The target is 3-demethylubiquinone-9 3-methyltransferase from Coriobacteriia.

Target sequence, possibly a single domain of the protein: MRDNEHSQYQTVLPGDTGAPEYGELQHLVDGLFEDDPKRLVSKIDVLVRADIEGICGDLREVVDLLPGGRYTRRRLCDQMNSIITAHGWGYSYGTVY

Starting minibinder sequence: SERELIRYAERITRQANSEDDLVGAYYEIIRRIRSNPLSEEEKREVLLEAGAILRPAEEERAQ

In silico complex, binder last:
């Protein structure tokens, strides 16, 4: 049985999966609203969670660039997606919902 | 020390005039943690406690 041997470079190219941190912002957003889907969050709430989860680099910059204010889940995702798109990061890191 | 950072957060929260003041305090705490030898557990505790102290009042979300 040798169907699934994939022996070197054929299975996955590095560019096909985006960056290793792909999905980290989605996990952040999911965690912020897990206990209360209707809560409003502030920039500090997002910063604290990001720091606790160890989000760094480009993804930390997305959080740093958030305007102040209070966010529903939808508005937070819209703002993060705007920042992600402006930097051309959609493929590397994904967008959030 | 952790207690000094928490007292700082409490002072700024009393004095803050805007969310910008609170966010600025959070970044200052991050800067001070980076400059001090705290364990990872101590850093986590400071971040959680400071975040709770610096959080804007949510009851005023009518705007």
């Amino acid at each position: 049985m040798r169907d699934n041997e994939h022996s070197q470079y054929q299975t996955v190219l590095p560019g096909d999966t985006g960056a290793p941190e792909y999905g980290e912002l989605q996990h952040l957003v999911d965690g912020l609203f897990e206990d209360d889907p209707k809560r409003l969050v502030s920039k500090i709430d997002v910063l604290v969670r990001a720091d606790i989860e160890g989000i760094c680099g480009d993804l930390r910059e997305v959080v740093d660039l958030l305007p102040g204010g209070r966010y529903t889940r939808r508005r937070l995702c819209d703002q993060m997606n705007s920042i992600i798109t402006a930097h051309g990061w959609g493929y590397s890191y994904g967008t959030v919902y | 020390s952790e207690r000094e950072l928490i007292r700082y957060a409490e002072r700024i929260t009393r004095q803050a005039n805007s969310e910008d003041d609170l966010v600025g305090a959070y970044y200052e705490i991050i800067r001070r943690i980076r400059s001090n030898p705290l364990s990872e557990e101590e850093k986590r505790e400071v971040l959680l406690e400071a975040g709770a102290i610096l959080r804007p009042a949510e009851e005023e979300r009518a705007q």

Every structure and binding effect described here is a computed prediction, and nothing has been measured.

## Round 1: Positions 19, 27, 55 and 61

The binder takes E19S, Y27W, R55H and R61Y together, and the result scores far below the starting design, which remains the current lead. Before the change, two residues on binder helix 2 hold the target: E19 lies against G68 and hydrogen-bonds to the backbone of G69, while Y27 rests on L47 and D64 and hydrogen-bonds to the latter. On helix 3, R55 only grazes target S42 and D45, and R61 has no lasting contact. The variant cannot be placed reliably on the target, so the damage can't be traced to one substitution.

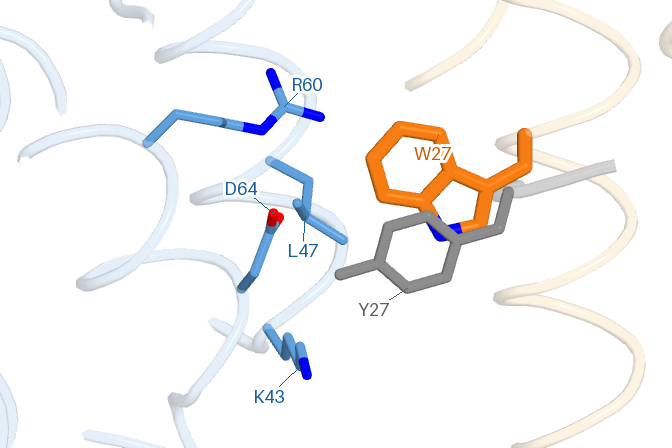
Y27W near target K43, L47, R60 and D64, with the old side chain in gray, the new one in orange and target residues in blue. In every panel, a dashed line is a polar contact in that particular model; only those that persist from model to model count as bonds in the text.

## Round 2: Position 34

R34N, on binder helix 2, is predicted to strengthen binding, and this design becomes the current lead. A long, positive side chain gives way to a short, neutral amide. Neither keeps up any contact with the target, so the contacts don't explain the gain.

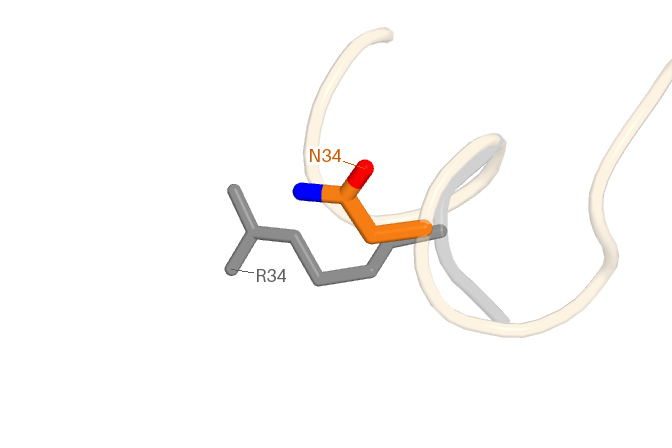
R34N on the binder, with no target residue near enough to show.

## Round 3: Position 19

E19Y is expected to reduce affinity and is not kept. Like the glutamate, the tyrosine meets target G68 and hydrogen-bonds to the G69 backbone. Elsewhere, binder V23 loses touch with target K43, while binder E58 reaches target S42 and I44 but comes close to the similarly charged D45. Those rearrangements, or the loss of negative charge at position 19, may account for the drop.

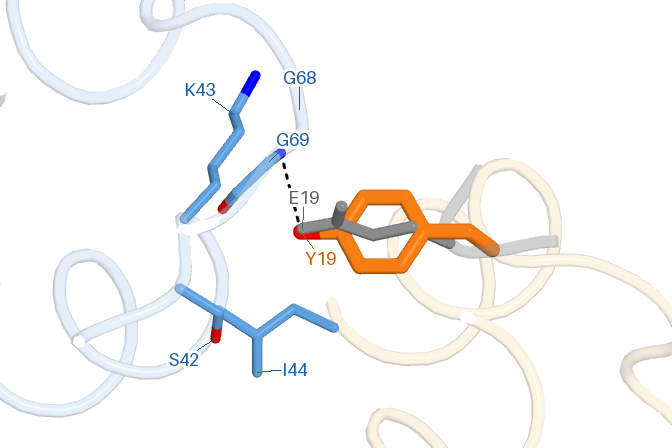
E19Y alongside target S42, K43, I44, G68 and G69.

## Round 4: Positions 24, 38, 51 and 55

Combining G24D, L38M, G51A and R55M is predicted to weaken binding sharply, and all four are dropped. Binder positions 24 and 38 have no steady contact in either form, and A51 settles against target V48, which the glycine only brushes.

In the current lead, binder R55 forms a salt bridge with target D45, although it also sits near the positive R39. Methionine lies against target I44 and D45 but cannot pair with a charge. The lost bridge is a plausible cause, though the round doesn't isolate it.

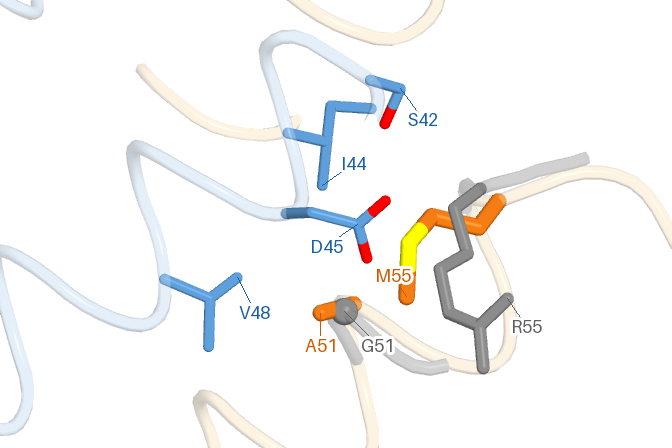
R55M and G51A with target S42, I44, D45 and V48.

## Round 5: Position 27

On its own, Y27W scores far below the current lead. The tyrosine sits against target L47 and D64 and hydrogen-bonds to D64, whereas tryptophan only skims that aspartate. Binder E19 also loses target G68 and G69, and new contacts from binder R44 and E58 don't compensate. The larger ring, which has no hydroxyl, seems a poor fit here and may have contributed to the result in round 1.

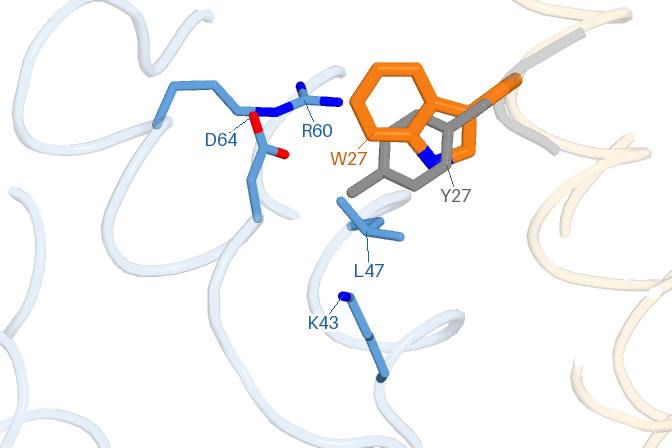
Y27W beside target K43, L47, R60 and D64.

## Round 6: Positions 26 and 30

Y26F paired with I30R is expected to reduce affinity, so the current lead stands. Binder Y26 covers target L47 and V48 and hydrogen-bonds to D51. Phenylalanine keeps the hydrophobic contacts and adds target I44, but has no hydroxyl for the bond. One helical turn along, R30 forms a salt bridge with target D51, which I30 hardly reaches, while bringing its charge near target R60. The new bridge apparently falls short of repaying these costs.

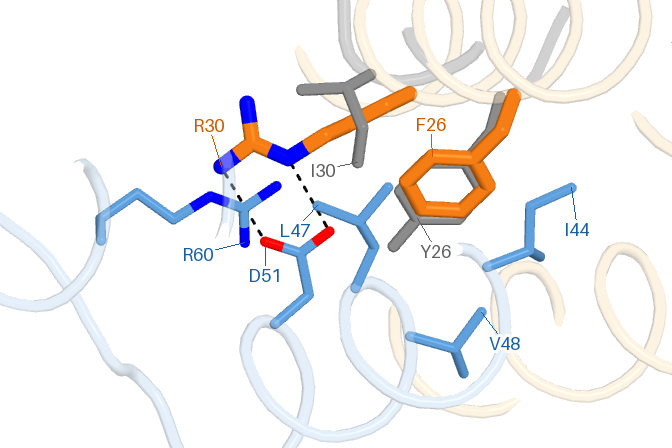
Y26F and I30R among target I44, L47, V48, D51 and R60.

## Round 7: Positions 19 and 60

With E19F and E60A, the design scores below the current lead and is set aside. Phenylalanine gives up both the glutamate's contact with target G68 and its hydrogen bond to the G69 backbone. Binder E58 again approaches target S42, I44 and D45. Since binder position 60 has no regular partner before or after, E19F is the likelier cause, but the two aren't tested apart.

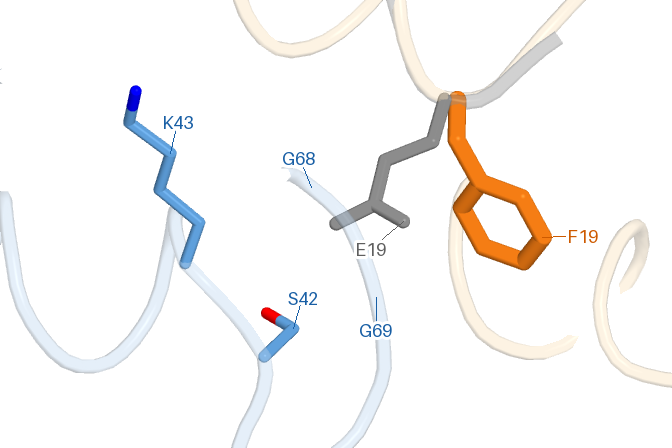
E19F with target S42, K43, G68 and G69.

## Round 8: Position 26

Y26F alone is predicted to weaken binding greatly, and the tyrosine stays. The ring still rests on target L47 and V48, but the hydrogen bond to D51 is gone, and added contacts from binder I30, R44 and E58 don't make up for it. As only a hydroxyl has been removed, that bond looks important. The milder loss in round 6 suggests that I30R partly compensates by giving target D51 another partner.

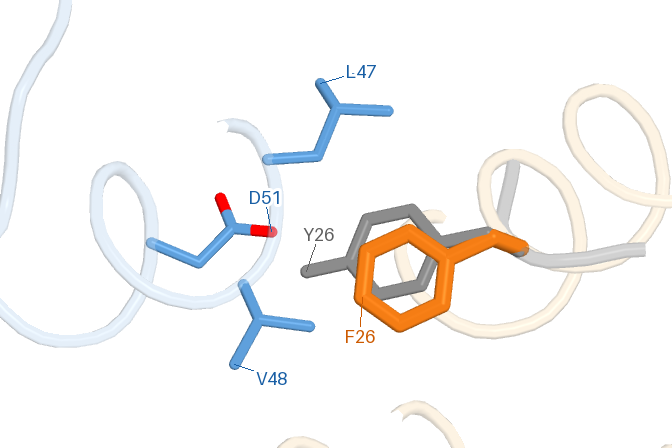
Y26F facing target L47, V48 and D51.

## Round 9: Positions 19 and 60 again

A large reduction in affinity is expected from E19H with E60K, and neither is kept. Histidine stays against target G68 but loses the hydrogen bond to the G69 backbone. Binder K60, like the glutamate before it, finds no consistent partner. The pair removes two negative charges and adds a positive one, which might matter, but the contacts alone don't explain why the drop exceeds that of round 7.

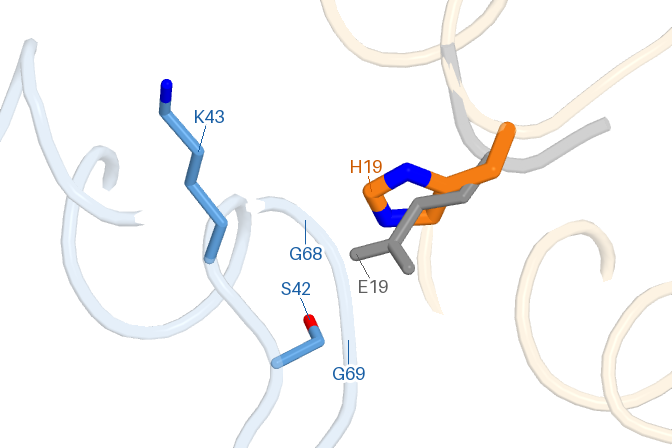
E19H next to target S42, K43, G68 and G69.

## Round 10: Positions 22 and 23

L22Y and V23D together score far below the current lead. Binder position 22 only brushes target I44 with either side chain. V23, however, nestles against target K43 and I44, and aspartate keeps only the K43 contact. Binder E19 also lets go of target G68 and G69. A carboxylate is costly to shield from water, so it is probably a poor neighbour for the target's hydrophobic I44, although L22Y may share the blame.

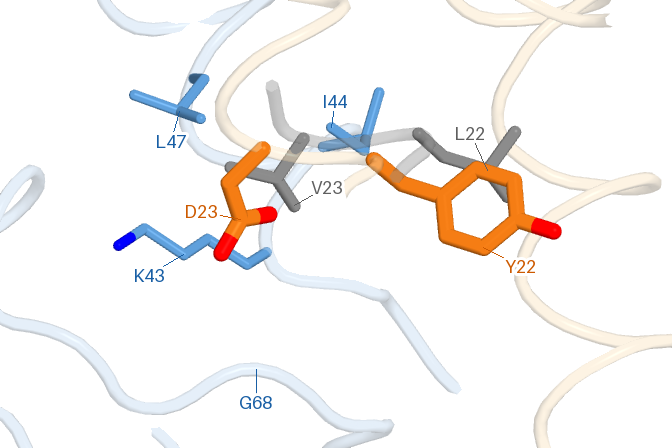
V23D and L22Y with target K43, I44, L47 and G68.

## Round 11: Position 26 again

Y26V is predicted to weaken binding severely and is discarded. Valine is short and branched, with neither the ring that covers target L47 and V48 nor the hydroxyl that bonds to D51. No dependable bound arrangement emerges for this variant, which fits the idea that binder Y26 is an anchor.

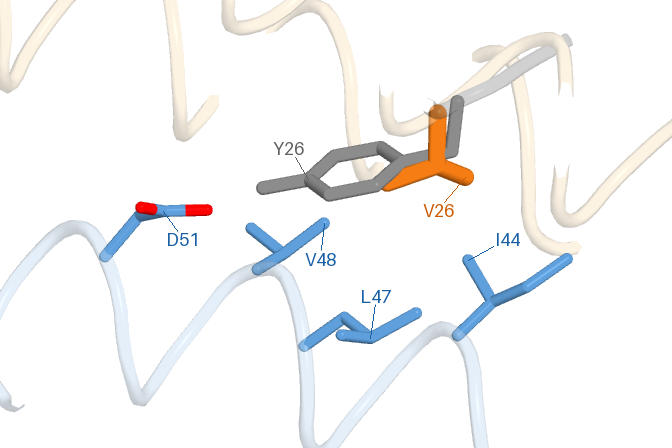
Y26V shown with target I44, L47, V48 and D51.

## Round 12: Positions 47 and 59

The binder substitutions L47I and E59D are expected to enhance affinity, and both join R34N in the current lead. Where the leucine only skims target V48, D51 and I52, isoleucine sits firmly against all three. Binder R44 also meets target I52, and the backbone of binder A57 hydrogen-bonds to target R70. Position 59 has no steady contact either way. Isoleucine, which branches closer to the backbone, may fit this surface better, but its effect isn't separated from that of E59D.

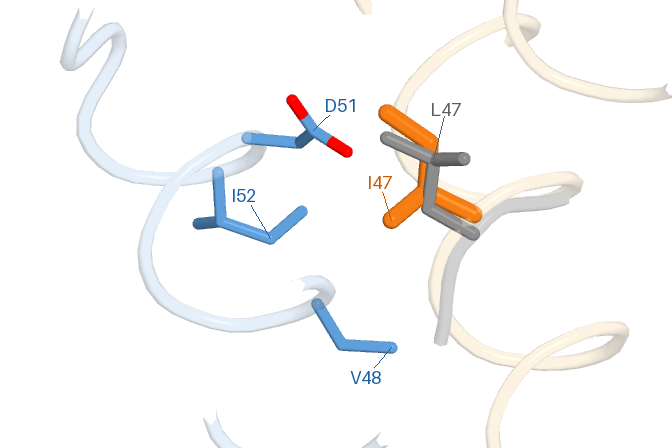
Binder L47I opposite target V48, D51 and I52.

## Round 13: Positions 26 and 48

A design carrying Y26L and L48Y scores far below the current lead. Binder L26 makes hydrophobic contact with target I44, L47 and V48 but cannot hydrogen-bond to D51. Binder Y48 leans on target I52, as the leucine does. Elsewhere, binder R55 settles against target D45, and binder A57 loses its bond to target R70. The missing bond to D51 fits the other results at position 26, while the effect of L48Y remains unknown.

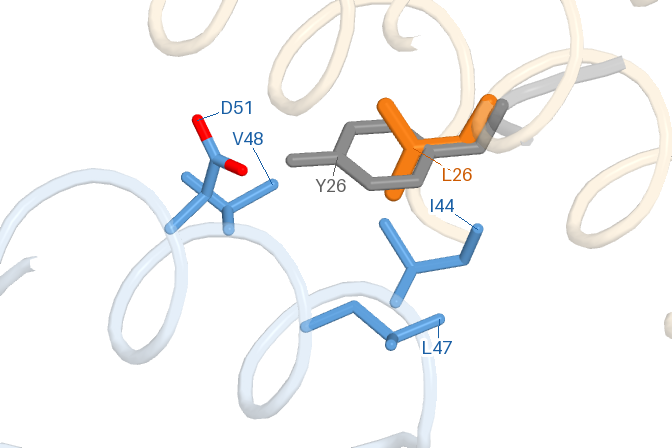
Y26L near target I44, L47, V48 and D51.

## Round 14: Positions 24, 32, 49 and 56

G24L, R32E, E49Q and P56Q are jointly predicted to strengthen binding, and all four pass into the current lead. None of the new side chains holds a contact with the target, and P56Q gives up the proline's contacts with target S42 and R70.

The binder shifts on the target, however. Its L54 and E58 now lie against target I44, and E58 hydrogen-bonds to S42, while binder E19 leaves target G68 and G69 and binder I47 leaves target V48. Glycine and proline both tend to destabilize helices, so replacing them may steady helices 2 and 3, though no single substitution can be credited.

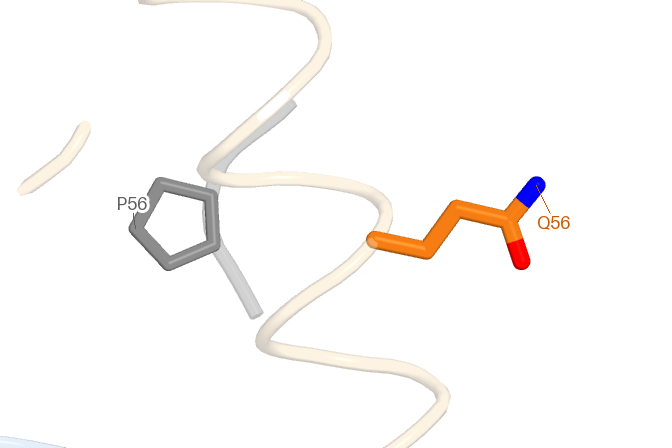
P56Q, with the old binder overlaid on the new pose and no target residue near enough to show.

## Round 15: Position 47

I47K is expected to reduce affinity substantially, so isoleucine remains. Binder I47 fits against target D51 and I52, whereas lysine makes only glancing contact with those two and V48. Despite its positive charge, it forms no salt bridge with D51. This spot appears to need a compact hydrophobic shape more than a complementary charge.

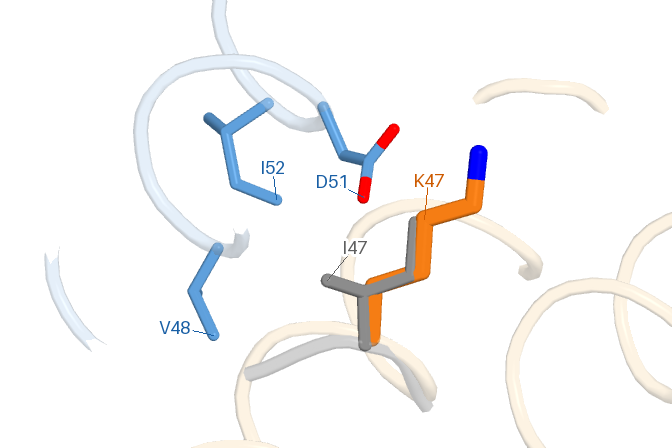
I47K beside target V48, D51 and I52.

## Round 16: Position 38

L38M scores about level with the current lead and is not adopted. The position lies in a binder loop, and neither side chain engages the target in a lasting way. That suggests the large loss in round 4 comes from the other substitutions made there.

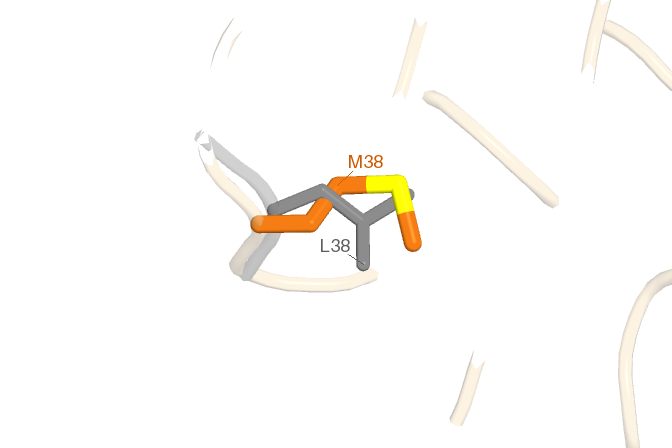
L38M on the binder, with no target residue close enough to appear.

## Round 17: Positions 19, 27, 47 and 62

Together, E19W, Y27R, I47V and A62W are predicted to weaken binding by a wide margin, leaving the current lead in place. Binder E19, which now forms a salt bridge with target R70, gives way to a tryptophan lying across G68, G69 and R70. Binder R27 loses the tyrosine's contact with target L47 and its hydrogen bond to D64. The smaller V47 keeps target I52 but not D51, and W62 loses the alanine's faint touch on target R70.

Binder D59 gains a salt bridge to target R70, while binder E58 slips off target I44. Round 5 makes the loss of Y27 a reasonable suspect, but any of the four could contribute.

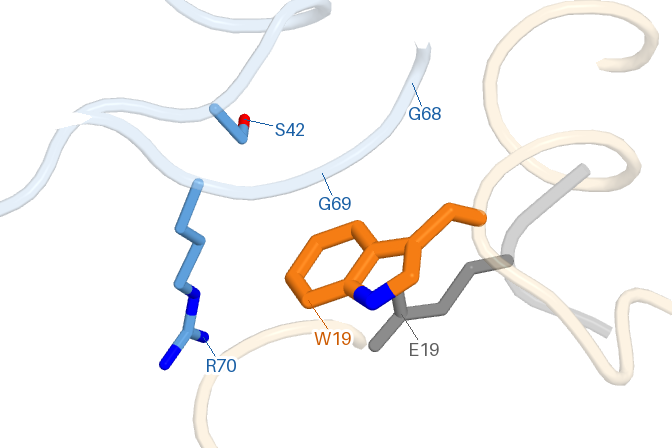
E19W with target S42, G68, G69 and R70.

## The final design

The best design is the one from round 14, which scores far above the start. It carries G24L, R32E, R34N, L47I, E49Q, P56Q and E59D, and its interface is predicted with confidence.

Final sequence: SERELIRYAERITRQANSEDDLVLAYYEIIREINSNPLSEEEKREVILQAGAILRQAEDERAQ

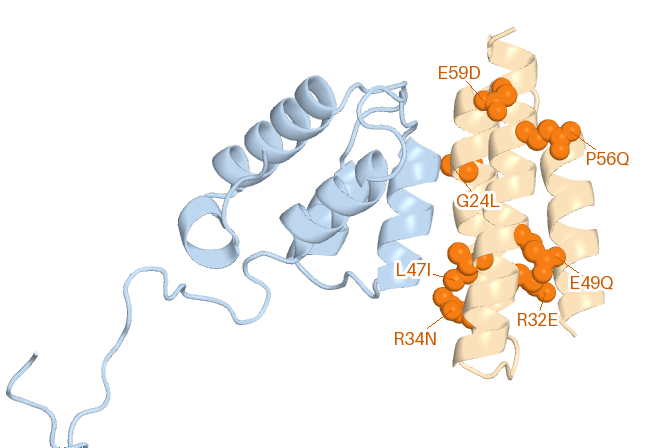
The whole final complex, with the target in pale blue, the binder in pale orange and side chains that differ from the start as orange spheres.

## What this target wants from a binder

The predictions favor a binder that covers the target's hydrophobic I44, L47, V48 and I52 while offering polar partners to the nearby aspartates. Two tyrosines on binder helix 2 do both jobs: Y26 covers target L47 and V48 and bonds to D51, and Y27 covers target L47 and bonds to D64. Around them sit the binder's aliphatic side chains, with V23 and L54 on target I44, and I47 and L48 on target I52.

Charged binder residues complete the modelled interface. E19 pairs with target R70, R55 pairs with target D45, E58 hydrogen-bonds to target S42, and R44 rests on target I52. Positions without direct contacts deserve attention too, since most of the retained substitutions fall there, including the replacement of a glycine and a proline within helices.

The predictions argue against replacing either tyrosine, even with another aromatic residue, swapping E19 for a ring, or putting lysine at binder position 47. Aspartate at 23 and methionine at 55 also look best avoided, though each is tested only alongside other substitutions. Above all, extra hydrophobic contact is not predicted to make up for a lost hydrogen bond to target D51 or D64.